Mutating a nanobody against an Lrp/AsnC family regulator

The target is an Lrp/AsnC family transcriptional regulator from Alphaproteobacteria.

Target sequence: MIKGIIEGYSLRLTPSYSENQVQAHLLVTLGPKYTASVQSLLRRIPEVRTIYSVSGNFDMIVMVEACSIKRLDAVIDEVGALDGVERTLSSLFLSTRLNR

Starting nanobody, numbered sequentially along the chain: EVQLQASGGGFVQPGGSLRLSCAASGYTDGINGMGWFRQAPGKEREFVSAIMLTSSGYTYYADSVKGRFTISRDNSKNTVYLQMNSLRAEDTATYYCAPIFGRYFSRRAEDYDYWGQGTQVTVSS

Structure prediction before any mutation:
């Protein structure tokens, strides 16, 4: 195998495993000058899977996954406690209505 | 509709302590937390502290009060307390409590529509 052709691989999870995880998205507003520091802190939280920078009334969308609703709520509140986070609005995913 | 009653203010010397209470009554459906804000004369209302009434029980503090103020809740979850220790002149303000509805947490006073009656805290030698 030629070095450099395969840099890595990712695990594809089965649908049943994914159905056991609970998910949420958080809309987050930051104080001035806090974008880099908050992004750095968020990257240290294992349940944070994706961070989008967005425009409008919020600065980021943060996608989180956890093994339980109790853990998910704790992660959401932890994000709200980060220095520089001024607002969070979260929505929990209840069920998958369509998966193609 | 929700009714919030803030109480426990008073006059105290620097270094003193006060304990504020915020009691919620009436229609409390959807309240997942309680926050404290304060407003000194000529200043905008600012965030002081908050506590989540969910299983997480997370507490939040403004940098200016960390280590001096402690927020807590009673067993009934209808009342939230703010224990204020090591009070300073700059803590003089009217203190207000506000409900945190649903999954919307904010440290910004302009995001809150309902403010109960405040309680005056005066710290002076």

All structures and binding changes described here are computational predictions rather than observations.

The first candidate carries Y104F in the binder's CDR3, where Tyr104 lies against the target's Arg87 and Leu89 and hydrogen-bonds to Arg87. Probably, Y104F leaves the binder binding more tightly. Phe104 keeps the packing without the hydrogen bond, suggesting that the ring matters more than the hydroxyl, though the contacts do not explain the gain. This candidate becomes the template, the design that receives each new mutation until a better one replaces it.

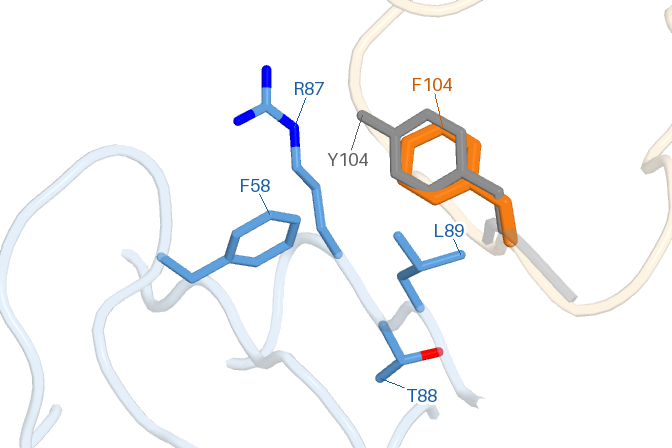
Y104F beside target Arg87 and Leu89, with the old side chain gray, the new one orange and target residues blue. Throughout, dashed lines are the polar contacts of just the one model drawn; the text counts only contacts that most of the models share.

R107E changes a CDR3 arginine that hydrogen-bonds to the target's backbone at Gly80 and Val85 and pairs backbone to backbone with Glu86. It makes for a much worse predicted binder. The nanobody docks differently, with Glu107 just grazing target Leu94. A carboxylate cannot donate hydrogen bonds to backbone carbonyls, which likely costs the loop an anchor.

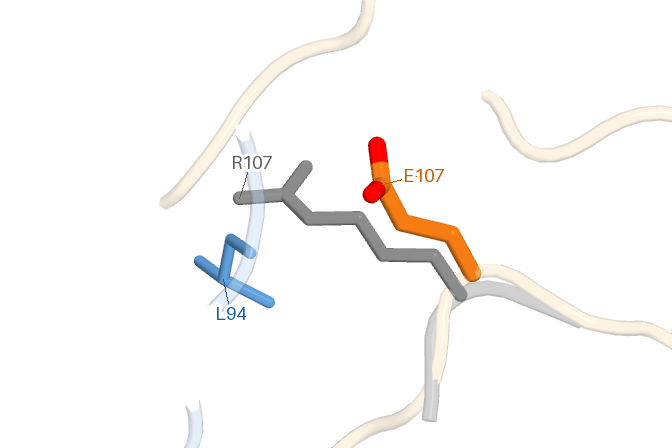
R107E near target Leu94, with the old binder laid onto the new pose.

Next come M52K, S106R and R107I. In CDR2, Met52 rests against target Asp77; in CDR3, Ser106 brushes target Glu86 and Arg87 beside the Arg107 anchor. Afterward, the binder is expected to hold on far more loosely than the template does. No reliable complex emerges. Isoleucine lacks arginine's hydrogen-bonding tip, but the blame cannot be assigned to one mutation.

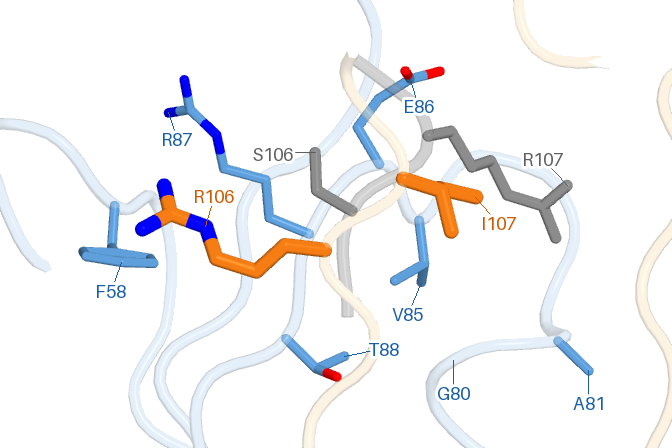
R107I and S106R laid onto the template's pose, near target Gly80, Val85, Glu86 and Arg87.

Y58D replaces a CDR2 ring that covers Asp77, Glu78 and Ala81 on a target helix. The predicted outcome is a decline in binding. Asp58 reaches only Asp77, so lost packing and repulsion between like charges are both plausible causes.

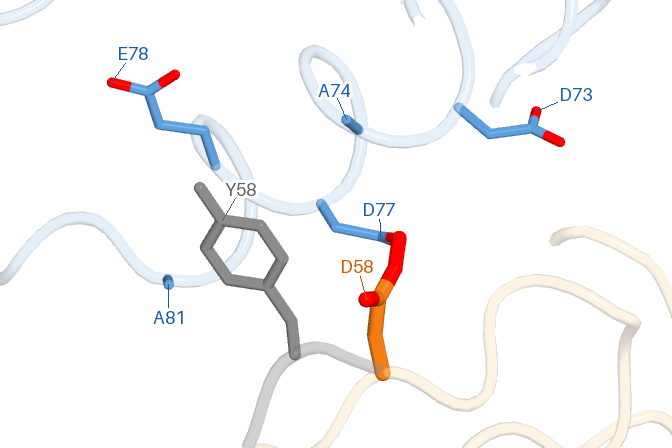
Y58D beside target Asp77, Glu78 and Ala81.

S106K and R107F alter the binder's lightly engaged Ser106 and its backbone-binding neighbor Arg107. Together they probably leave it binding far less tightly. The pose becomes uncertain; phenylalanine cannot replace arginine's side-chain hydrogen bonds, though Lys106 may also contribute.

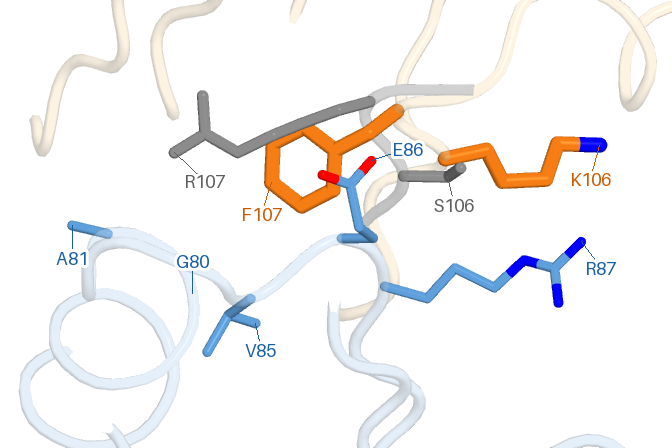
R107F and S106K laid onto the template's pose, near target Gly80, Val85, Glu86 and Arg87.

Y58N and R103V remove the helix-covering tyrosine and a CDR3 arginine. Arg103 forms a salt bridge with target Asp73, lies along Ser90 and Leu92, and pairs with the Ser90 backbone. The combination makes for a much worse binder in the prediction. Asn58 only skims Asp77 and Val103 keeps only its packing with Ser90, so both seem too short.

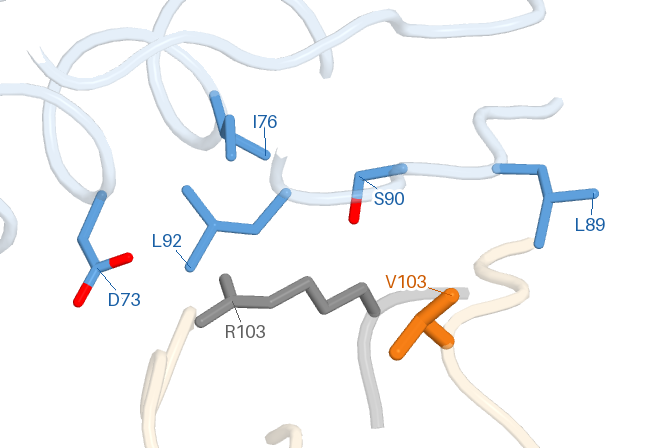
R103V near target Asp73, Ser90 and Leu92.

R103Y and F104L change that same arginine and the ring lying on target Arg87 and Leu89. With both, the modelled binder holds on more loosely than the template. Tyr103 adds packing with target Ile76 but trades the Asp73 salt bridge for a hydrogen bond, while Leu104 keeps the ring's partners. The loss of either charge or aromaticity could be responsible.

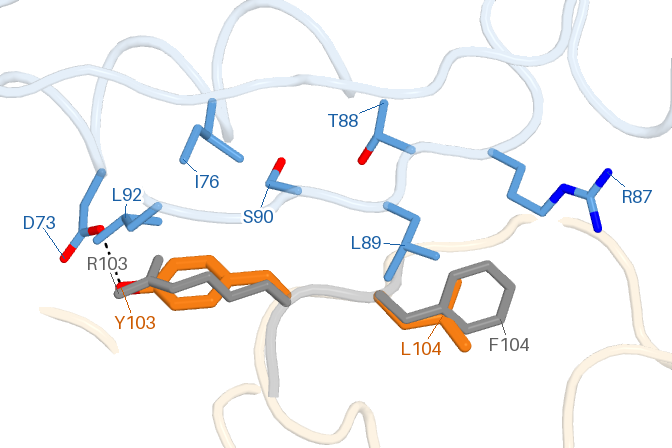
R103Y and F104L near target Asp73, Ile76, Arg87 and Leu89.

M52Y, R103S and F105R replace the methionine by target Asp77, the arginine bridging to Asp73, and CDR3's Phe105, which touches target Gly80 and pairs with the Thr88 backbone. The computed result is a decline. Tyr52 hardly reaches Asp77, and Ser103 loses Asp73 and Leu92. Arg105 leaves Gly80 and gains a salt bridge to Asp77, apparently too little compensation.

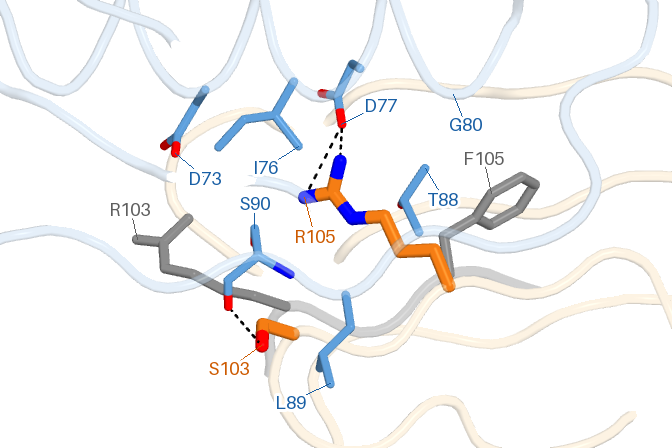
R103S and F105R near target Asp73, Asp77, Gly80 and Ser90.

R103K alone changes the arginine spanning target Asp73, Ser90 and Leu92. It probably leaves the binder binding less tightly. Lys103 retains the salt bridge and backbone pairing but loses the packing against Ser90 and Leu92. Charge seems insufficient here without arginine's broad, flat end.

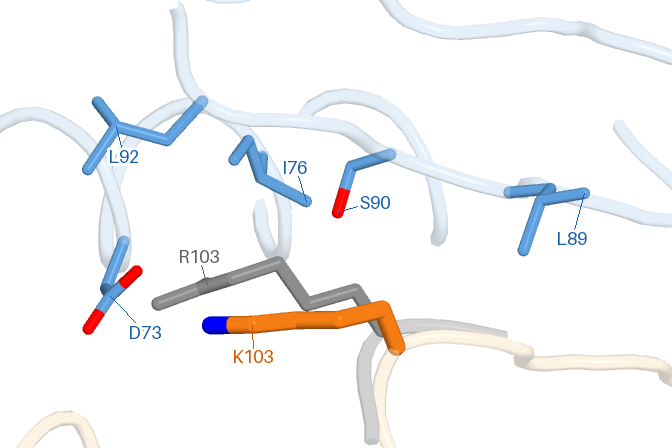
R103K near target Asp73, Ser90 and Leu92.

Y58L, F104S and D111N replace the rings on the target's helix and strand, along with CDR3's Asp111, which forms a salt bridge with target Arg87. They make for a far worse predicted binder. Leu58 touches only Asp77, Ser104 only Leu89, and Asn111 meets Arg87 without a charge. The losses plausibly add up.

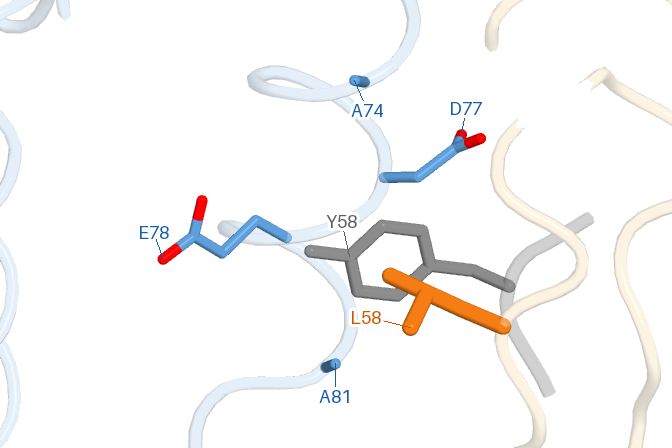
Y58L beside target Asp77, Glu78 and Ala81.

F104H swaps the ring against target Arg87 and Leu89 for a smaller, more polar one. The binder is then expected to hold on more loosely than the template. His104 keeps only Leu89, and the binder's Arg108 loses its salt bridge to target Glu86, suggesting that phenylalanine helps seat the surrounding loop.

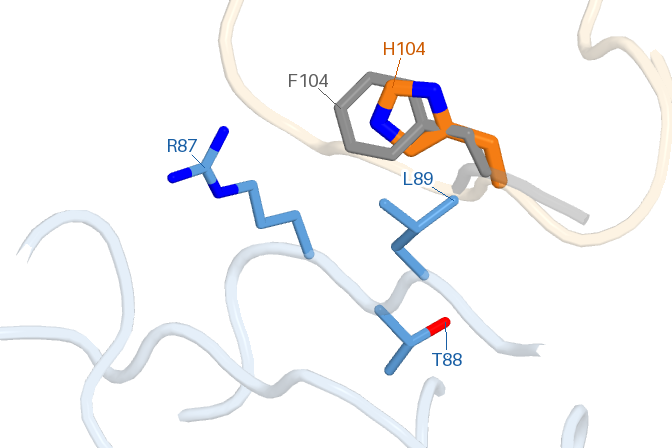
F104H beside target Arg87 and Leu89.

F105D and R107N change the two binder residues that meet target Gly80. The predicted outcome is a steep decline, with no dependable pose. Aspartate would bring negative charge near an acidic helix, and asparagine may be too short for the target's backbone, but their effects cannot be separated.

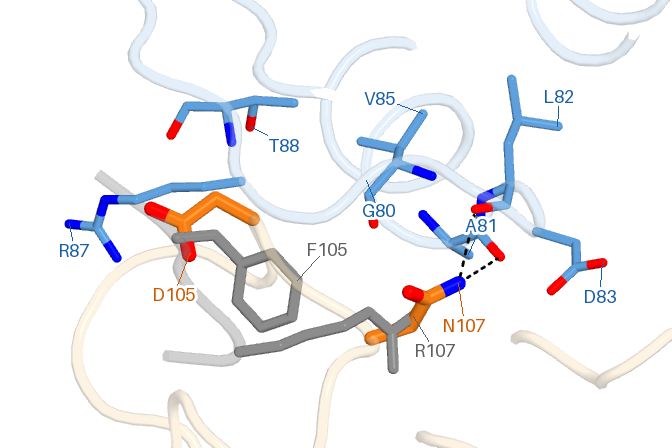
F105D and R107N near target Gly80, Val85 and Thr88.

S106N enlarges the serine that only brushes target Glu86 and Arg87. It probably leaves the binder binding much less tightly. The complex can no longer be placed with confidence, which such faint contacts do not explain; the loop may need a small residue here. The earlier losses that combined mutations at 106 and 107 could therefore stem from either position.

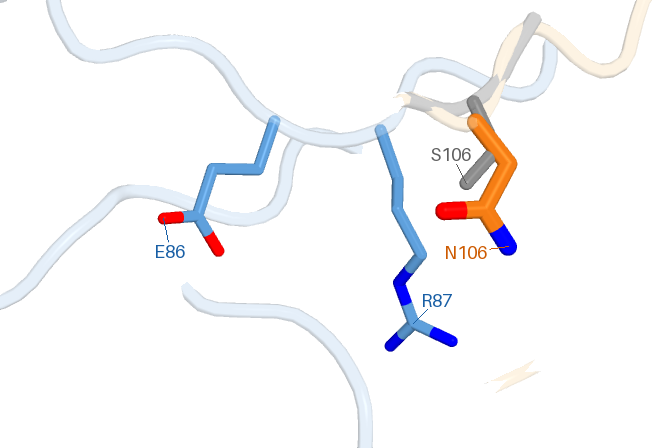
S106N beside target Glu86 and Arg87.

S55D and R107F change a CDR2 serine that grazes target Lys70 and the Arg107 anchor. The pair makes for a much worse modelled binder, again without a trustworthy pose. Ser106 is intact this time, which casts more suspicion on Phe107, although Asp55 is not cleared.

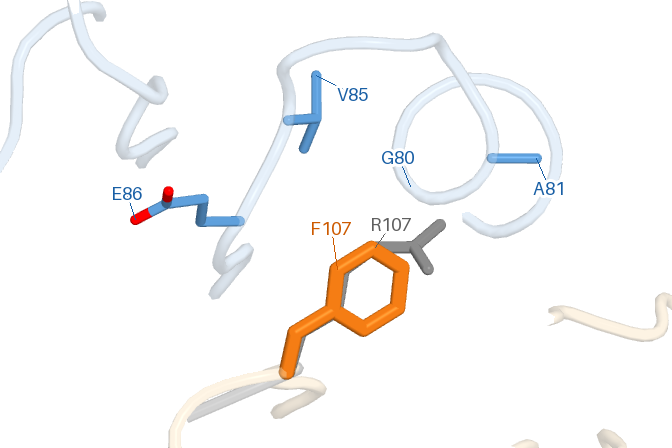
R107F near target Gly80, Val85 and Glu86.

M52Y, F104L and F105Y alter the binder's contacts with target Asp77, with Arg87 and Leu89, and with Gly80, respectively. With them, the binder is predicted to hold on far more loosely than the template. Tyr52 and Leu104 keep the old partners, but Tyr105 meets Asp77 instead of Gly80. The binder's framework Tyr60 loses Gly80 and its hydrogen bond to the Asp77 backbone, perhaps because the added bulk crowds the helix.

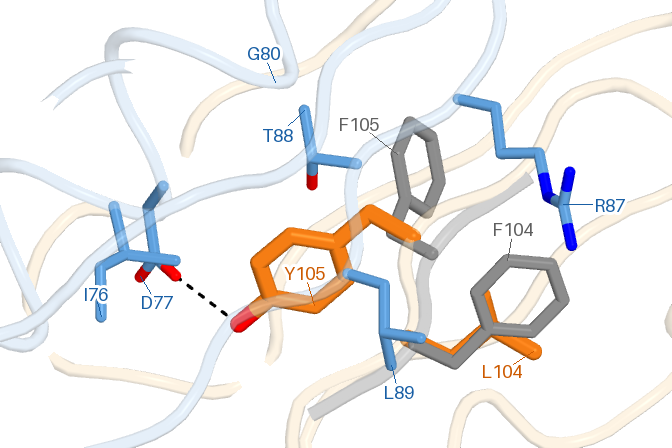
F105Y and F104L near target Asp77, Gly80, Arg87 and Leu89.

S56Y replaces a CDR2 serine that touches target Ala74 and hydrogen-bonds to Asp77, while F104Y restores the original ring over Arg87 and Leu89. Computed binding declines. Tyr56 loses the hydrogen bond, and Tyr104 keeps the packing. Undoing the first candidate's gain could be enough, so the share of S56Y is unclear.

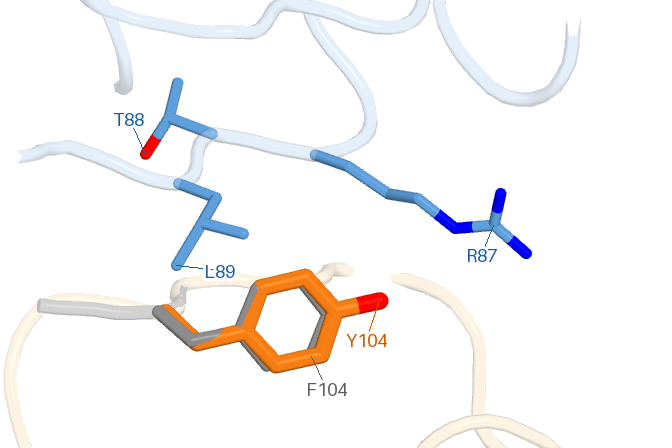
F104Y beside target Arg87 and Leu89.

F104I puts a branched side chain in place of the ring on target Arg87 and Leu89. It probably leaves the binder binding less tightly. Ile104 touches Leu89 but not Arg87, so hydrophobicity alone seems not to replace phenylalanine's flat face.

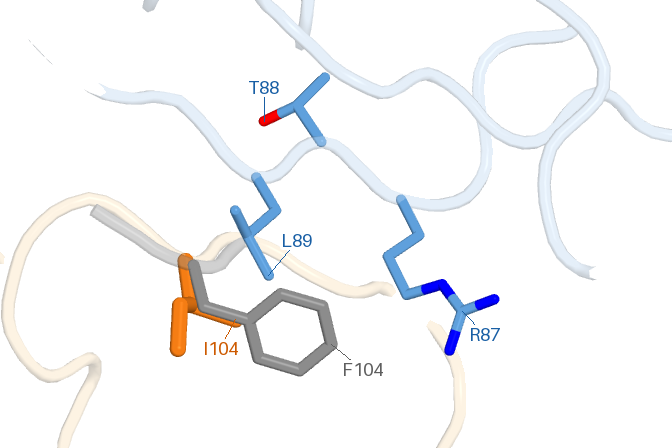
F104I beside target Arg87 and Leu89.

M52K changes the methionine against target Asp77, and R108M changes a CDR3 arginine that bridges to target Glu86 but also sits against the like-charged Arg87. Together they make for a better predicted binder, which becomes the template. Lys52 adds a salt bridge to Asp77, while Met108 gives up its bridge and rests against Glu86 and Arg87. The new ion pair, relief of repulsion, or both may be responsible.

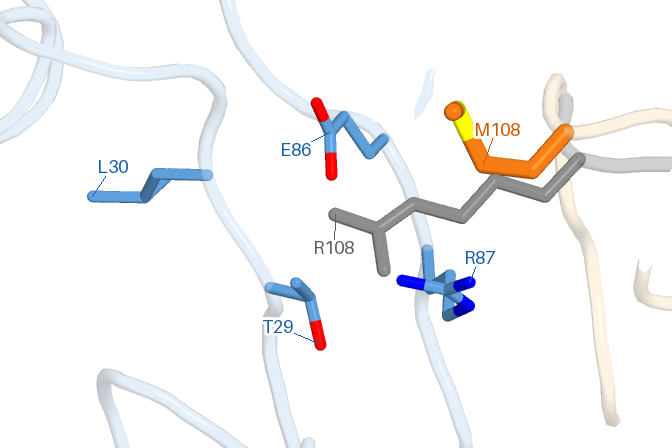
R108M beside target Glu86 and Arg87.

L53S in CDR2 and F101R in CDR3 change residues with no lasting target contact, while R107K changes the anchor to the target's Gly80 and Val85 backbone. The binder is now expected to hold on more tightly than the template, and all three are kept. Lys107 preserves the hydrogen bonds and the Glu86 pairing, while Ser53 and Arg101 form no persistent contact. The contacts do not explain the gain, but lysine appears able to do arginine's job here.

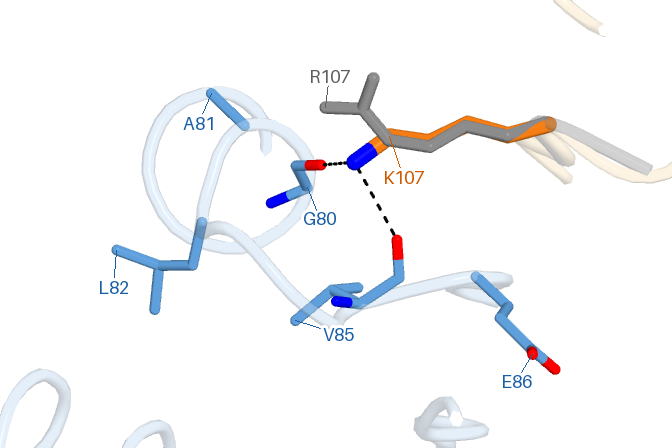
R107K beside target Gly80, Val85 and Glu86.

This last candidate is the best overall. It carries M52K, L53S, F101R, Y104F, R107K and R108M, and is predicted to bind far better than the starting nanobody, with a confidently modelled interface.

Final sequence: EVQLQASGGGFVQPGGSLRLSCAASGYTDGINGMGWFRQAPGKEREFVSAIKSTSSGYTYYADSVKGRFTISRDNSKNTVYLQMNSLRAEDTATYYCAPIRGRFFSKMAEDYDYWGQGTQVTVSS

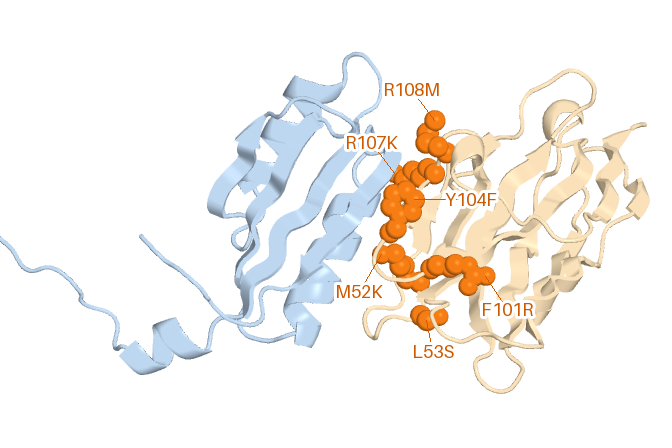
The final complex, with the target pale blue, the binder pale orange and the side chains that differ from the start as orange spheres.

The predictions favor a binder that grips both the target's acidic helix and the neighboring strand. On the helix, target Asp77 takes a salt bridge from binder Lys52 and hydrogen bonds from Thr54 and Tyr60, while Tyr58 covers target Asp77, Glu78 and Ala81. Along the strand, binder positions 103, 105 and 107 pair with the backbone of target Ser90, Thr88 and Glu86.

In CDR3, the favored side chains are arginine at 103 for charge and packing, phenylalanine at 104 and 105, serine at 106, and a long, positive hydrogen-bond donor at 107. Target Arg87 is best served in these models by nonpolar contact from binder Phe104 and Met108 and salt bridges from Glu110 and Asp111. The predictions argue against negative charge at 58 or 107, smaller replacements for the rings at 58 and 104, and enlarging Ser106, however little it seems to touch.